The target is a ribosomal protein eL8/eL30/eS12/Gadd45 domain-containing protein from Bacillota.

Target sequence: MERLNSKPHVVGLKQSGKAVRSGTAELAYIARDADMHVVFPFEKLCETKNIPIVYVNNMKELAKACRVDVPTAVAVLLTK

Starting nanobody, numbered sequentially along the chain: QVQLVETGGGSVQAGDSLTLSCAASERSVDLAMVGWYRQVPGKEREPVAALQVFRGITNYADSVEGRFTISRDNAKNTMYLRMSSLKPEDTAVYYCAASEYVTPRGLYRYWGQGTQVTVSS

Co-folded model of the target and the binder:
């Protein structure tokens, strides 16, 4: 998660899904305590687009790594 | 760094069972995907079984489905391949593999040295 703090990324299902579909995603992060039904379509999208997934402990830790104040289910590290 | 060590290989007869073990030397890295591969001399290494650690999702090669079971001991940081109804075609060097992340193409970062399994008819 150190890379989220220092590198370009997007946060949340909408923006993360857009990045994966557009081919700008390098790595996906998914919080282990996120609702499976909420994140499952994103997991399938990552699989289809061959994007590796890292599961992180919880949404609070992911939010902290992304420097946002709300619980965060997913984030994506952008290619550059 | 994660070092993987396979044990449990050997020679058995067709129809026998054998269980392979793979121990990871370090717990400092949360492994997200673990798997077993095998290689027959002169052929490419092929996937046998995979386990996505968090979701508990398993995947097997068609040739071993129903006969082989991948599992993991959470307390011991050890994974297993339980092989039953072994056939001479299962003769190969078996490798365990692991990665910190799940990939659809099974790109594993850490590999063991391999253990020989020989099945005689």
């Amino acid at each position: 998660m150190e890379r989220l703090n220092s590198k370009p990324h997007v946060v949340g299902l909408k923006q993360s899904g857009k990045a994966v579909r557009s081919g700008t995603a390098e790595l996906a992060y998914i919080a282990r305590d996120a609702d499976m039904h909420v994140v499952f379509p994103f997991e399938k999208l990552c699989e289809t687009k061959n994007i590796p997934i890292v599961y992180v402990n919880n949404m609070k830790e992911l939010a902290k790594a992304c420097r946002v104040d709300v619980p965060t289910a997913v984030a994506v590290l952008l290619t550059k | 760094q994660v070092q993987l060590v396979e044990t449990g290989g050997g020679s058995v007869q067709a129809g026998d069972s054998l269980t392979l073990s793979c121990a990871a030397s370090e717990r400092s890295v949360d492994l997200a995907m673990v798997g077993w591969y095998r290689q027959v001399p002169g052929k490419e290494r092929e996937p046998v079984a995979a386990l996505q650690v968090f979701r508990g999702i398993t995947n097997y090669a068609d040739s071993v489905e129903g006969r082989f079971t991948i599992s993991r001991d959470n307390a011991k940081n050890t994974m297993y391949l339980r092989m039953s109804s072994l056939k001479p075609e299962d003769t190969a060097v078996y490798y365990c593999a692991a990665s910190e992340y799940v990939t659809p193409r099974g790109l594993y970062r850490y590999w063991g040295q391999g253990t020989q399994v020989t099945v005689s008819s």

All structures and binding effects described here are computed predictions, not measurements.

## Candidate 1

Is D30Y+Q52K+P104A predicted to bind less well than the starting nanobody? No, better, and all three mutations carry forward. In CDR1, Y30 trades a salt bridge with target R32 for packing against target R32 and Y55. In CDR2, K52 pairs with target E47, where glutamine had no steady partner. In CDR3, A104 keeps proline's contact with target N50 but leaves E47. The added packing and charge pairing plausibly outweigh the losses.

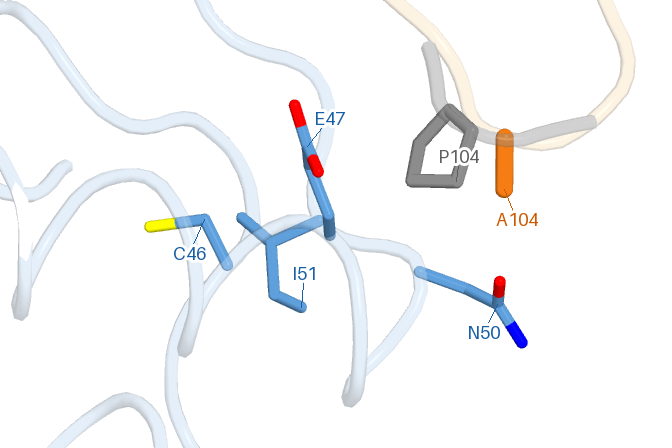
P104A beside target E47 and N50, with the old side chain gray, the new one orange and target residues blue. The close-ups each come from a single predicted structure, whose polar contacts are dashed; the discussion ignores those that don't recur across predictions.

## Candidate 2

In the model, does V102Y+A104L tighten or loosen the complex? It tightens it, and this becomes the best design so far. In CDR3, Y102 keeps valine's backbone hydrogen bond to target strand residue I53, while adding packing against I53 and E47 and a hydrogen bond to E47. L104 leaves target N50 and only grazes E47, so the tyrosine is the likelier contributor.

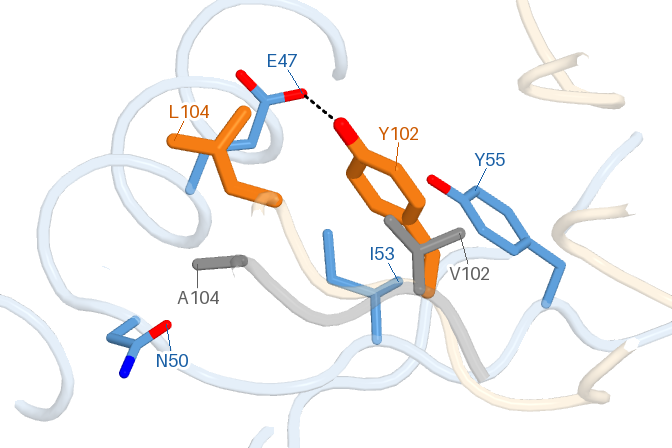
V102Y and A104L with target E47, N50, I53 and Y55.

## Candidate 3

Does Y30G+L104R undermine the predicted binding of the best design so far? Yes, severely. Glycine has no side chain to replace the ring that lay against target R32 and Y55, and R104 merely brushes the target. Binder F54 and R55 also lose some packing, suggesting that the disturbance spreads to CDR2.

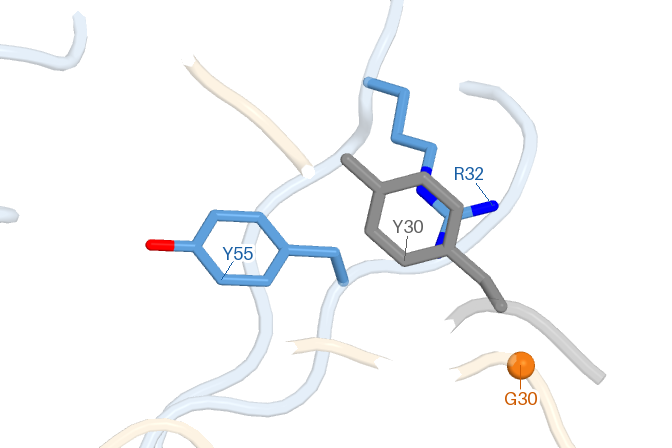
Y30G with target R32 and Y55.

## Candidate 4

Is F54V+L104R expected to bind less well than the best design so far? Yes, less well. Binder F54 in CDR2 spans target R32, M36, V39, F40, E43 and Y55, whereas the smaller valine reaches only Y55. R104 gains a hydrogen bond to target N50, but binder K52 loses its salt bridge to E47 and binder R55 loses its helix packing. The ring may help seat the whole loop.

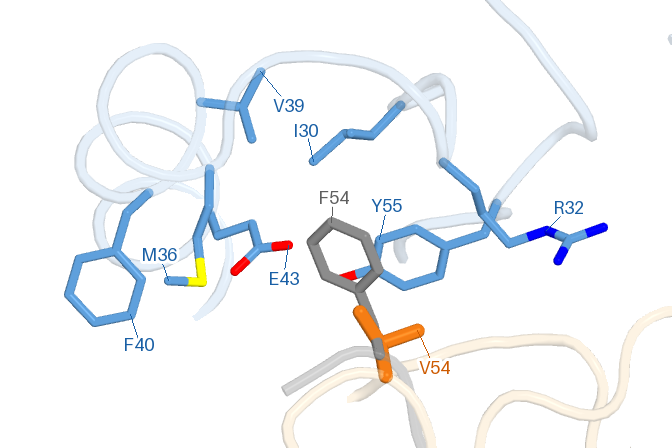
F54V with target R32, M36, V39, F40, E43 and Y55.

## Candidate 5

Does Y30N+K52R+Y102V tighten or loosen the modelled complex? It loosens it greatly, leaving no reliable pose. Both tyrosine rings go, and arginine replaces the lysine that now bridges target E43 and E47. Keeping a positive charge is not enough here, though arginine itself may be blameless.

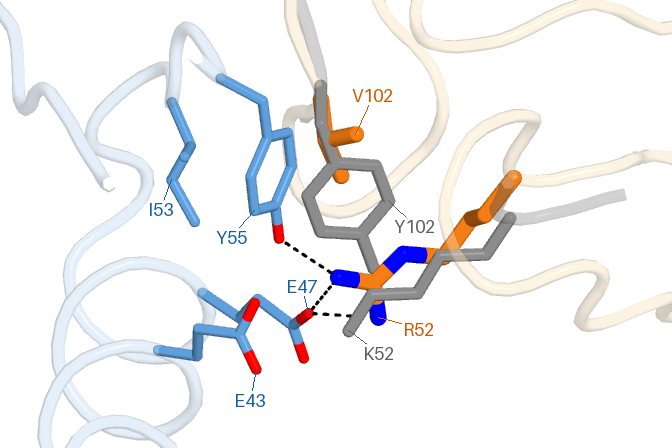
Y102V and K52R with target E43, E47, I53 and Y55.

## Candidate 6

Does K52S+Y101I+Y102H undermine predicted binding? Yes, it weakens it. S52 is short and uncharged, and loses both salt bridges. In CDR3, I101 only skims the target, where tyrosine lay against L27 and V54 and hydrogen-bonded to R3. H102 keeps the backbone bond and hydrogen-bonds to target E47 and Y55, so the other two mutations look more costly.

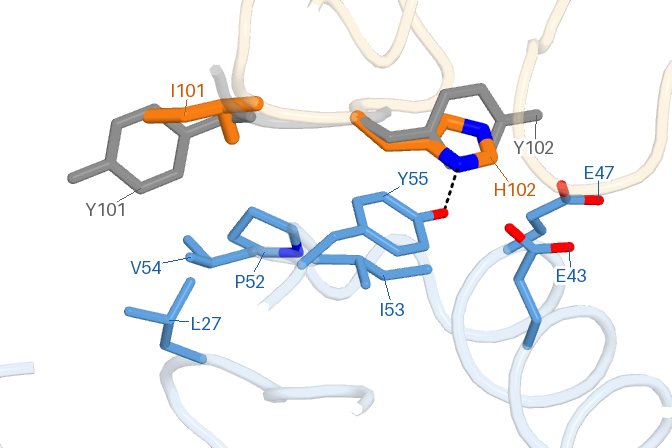
Y102H and Y101I with target L27, E47, I53, V54 and Y55.

## Candidate 7

Is Y30L+E100V+Y102V predicted to bind less well than the best design so far? Yes, far less well, with no dependable placement. Binder E100 in CDR3 had only faint contact with target I53 and V54. Losing both tyrosines is the more obvious suspect, since leucine and valine offer neither a flat ring nor a hydroxyl.

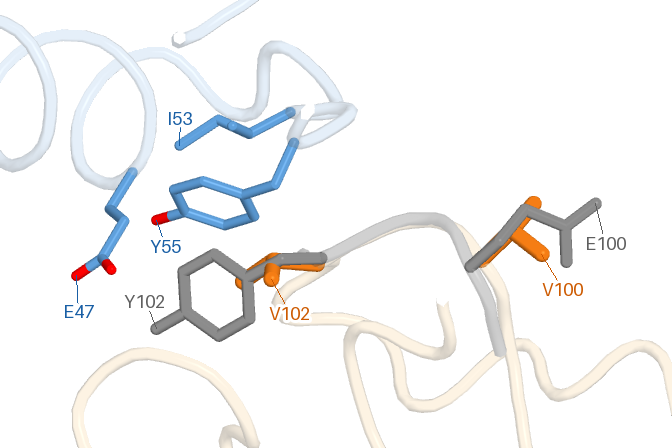
Y102V and E100V with target E47, I53 and Y55.

## Candidate 8

In the model, does F54S+Y101L+Y102L tighten or loosen the complex? It loosens it so much that the pose becomes uncertain. The binder gives up one ring against the target's helical surface and two along its strands. Leucine stays hydrophobic but cannot make tyrosine's side-chain hydrogen bonds.

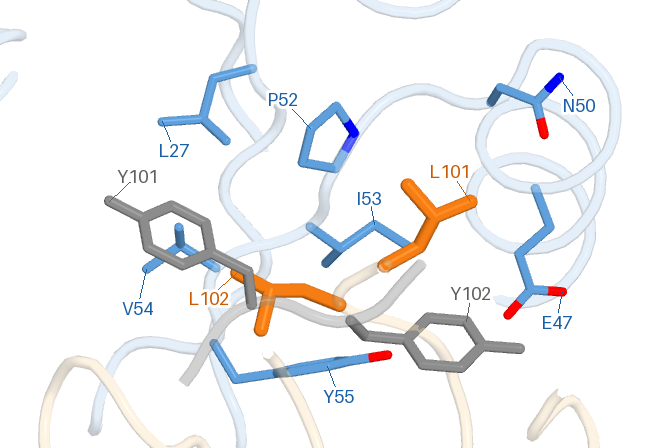
Y102L and Y101L with target L27, E47, I53 and V54.

## Candidate 9

Does Y30G+K52Q undermine predicted binding? Yes, badly, and no convincing pose emerges. Neutral glutamine cannot form salt bridges with target E43 and E47, and glycine removes the CDR1 ring. Candidate 3 still docks with G30, which hints that binder K52 helps hold a weakened interface together.

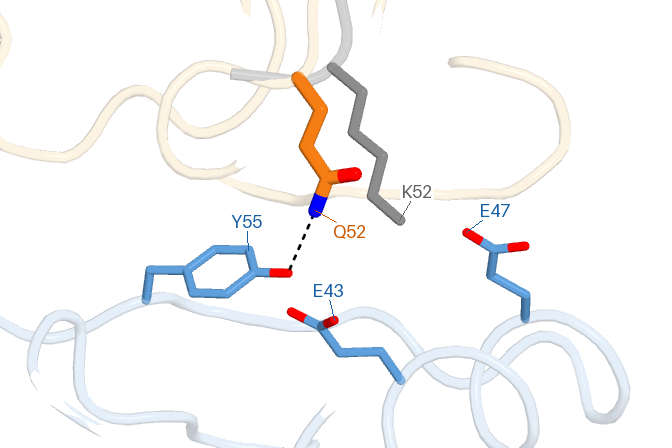
K52Q with target E43, E47 and Y55.

## Candidate 10

Is Y30W+R55T expected to bind less well than the best design so far? Yes, much less well, without a trustworthy pose. Binder R55 in CDR2 lay against target F40 and formed a salt bridge with E43, and threonine lacks its reach and charge. W30 stays aromatic but is bulkier, and its own effect cannot be separated.

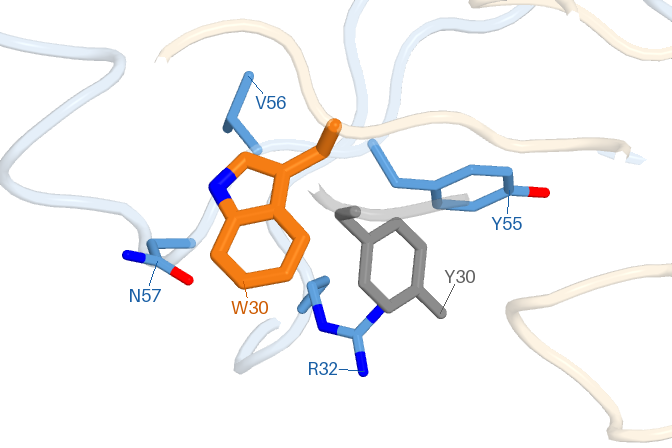
Y30W with target R32, Y55, V56 and N57.

## Candidate 11

Does Y30D+R55A+Y102I tighten or loosen the modelled complex? It loosens it sharply, and the binder finds no clear position. D30 could in principle pair with target R32 again, but two rings are gone, and A55 offers no charge to target E43.

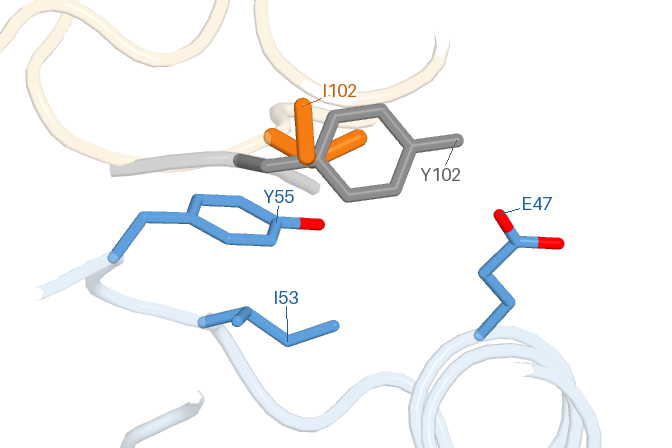
Y102I, laid onto the earlier design's pose, with target E47, I53 and Y55.

## Candidate 12

Does Y30F+L104H undermine predicted binding? Yes, it falls behind the best design so far. F30 meets target R32 and Y55 as tyrosine did, and H104, like leucine, makes only glancing contact. The contacts do not explain the decline.

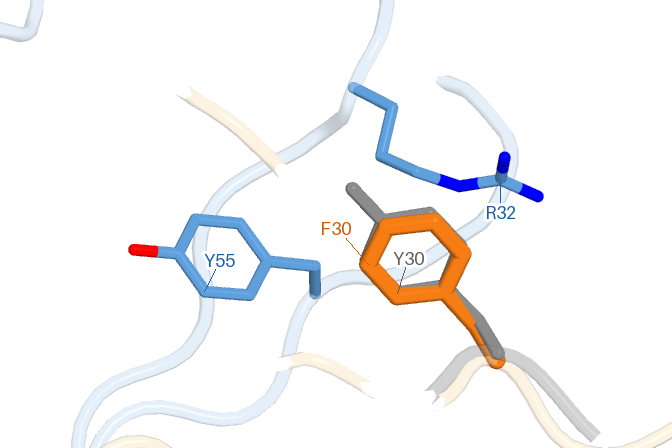
Y30F with target R32 and Y55.

## Candidate 13

Is R55I+L104F predicted to bind less well than the best design so far? Yes, far less well, and its placement is unresolved. Isoleucine might suit target F40 but cannot pair with E43, while phenylalanine adds bulk where leucine hardly touched. Every candidate replacing binder R55 loses its pose, suggesting that arginine matters, although each carries other mutations.

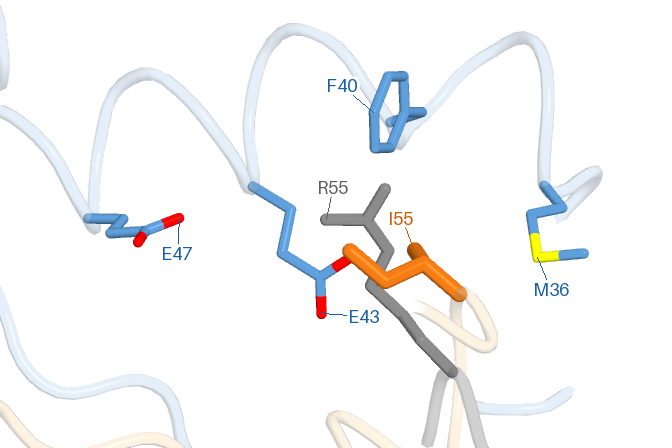
R55I with target M36, F40, E43 and E47.

## Candidate 14

In the model, does F54A+E100D+L104M tighten or loosen the complex? It loosens it drastically, with no credible pose. The mutations at binder positions 100 and 104 are conservative and replace marginal contacts. Alanine, however, cannot cover the target surface from M36 to Y55 that the ring reached, making it the likeliest cause.

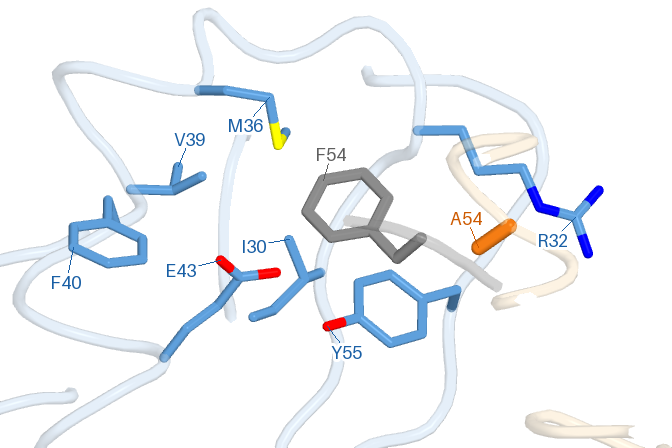
F54A with target R32, M36, V39, F40, E43 and Y55.

## Candidate 15

Does Y30D+K52R+F54I undermine predicted binding? Yes, heavily, and the docking is again unreliable. Both binder rings that met target R32 and Y55 disappear, and the charge facing E43 and E47 changes shape. Together with candidate 4, this suggests that a branched hydrophobic side chain is a poor substitute for the ring at binder position 54.

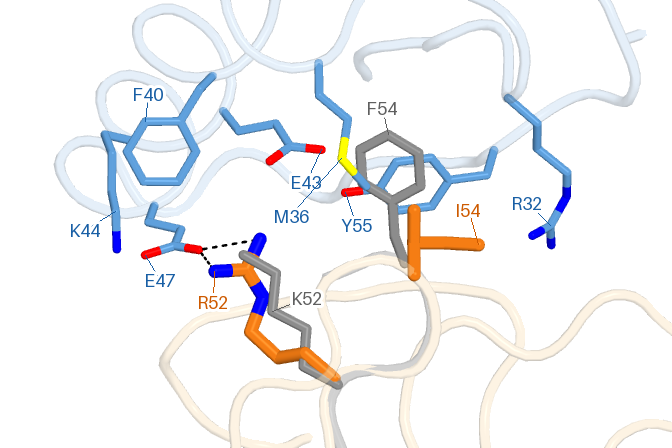
F54I and K52R with target R32, M36, F40, E43, E47 and Y55.

## Candidate 16

Is F54Y+L107E expected to bind less well than the best design so far? No, better, and both mutations are kept. Binder Y54 retains a ring against target M36, E43 and Y55, though it no longer rests on R32, V39 or F40. Position 107 in CDR3 has no steady target contact before or after. The contacts do not account for the gain, and neither mutation is tested alone.

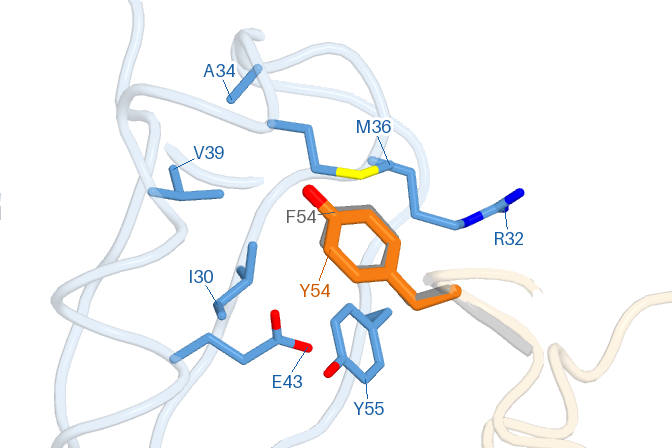
F54Y with target R32, M36, V39, E43 and Y55.

## What this target wants

Candidate 16 is the best overall, predicted to bind far better than the start, with a confidently modelled interface. It carries D30Y+Q52K+F54Y+V102Y+P104L+L107E.

Final sequence: QVQLVETGGGSVQAGDSLTLSCAASERSVYLAMVGWYRQVPGKEREPVAALKVYRGITNYADSVEGRFTISRDNAKNTMYLRMSSLKPEDTAVYYCAASEYYTLRGEYRYWGQGTQVTVSS

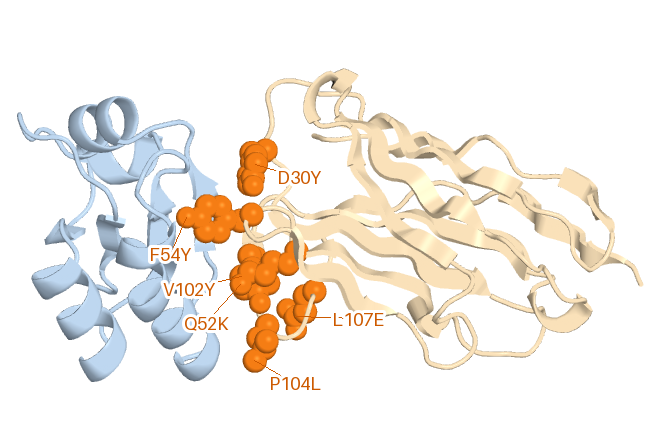
The final complex, with the target pale blue, the binder pale orange and side chains that differ from the start as orange spheres.

The predictions favor aromatic rings at four binder positions. Y30 lies against target R32 and Y55, and Y54 against M36, E43 and Y55. Y101 covers target L27, P52 and V54, while Y102 hydrogen-bonds to E47 and joins I53 backbone to backbone.

They also favor long, positive side chains facing the target's acidic helix. Binder K52 pairs with E43 and E47. Binder R55 rests on F40 and E43, although in the final model it lacks its earlier salt bridge and sits near the like charge of target K44. Binder positions 100, 104 and 107 contribute little direct contact.

Since mutations always come in groups, these preferences are inferences. The predictions argue against swapping the rings for small or aliphatic side chains, against neutralizing binder K52 or R55, and especially against combining such losses.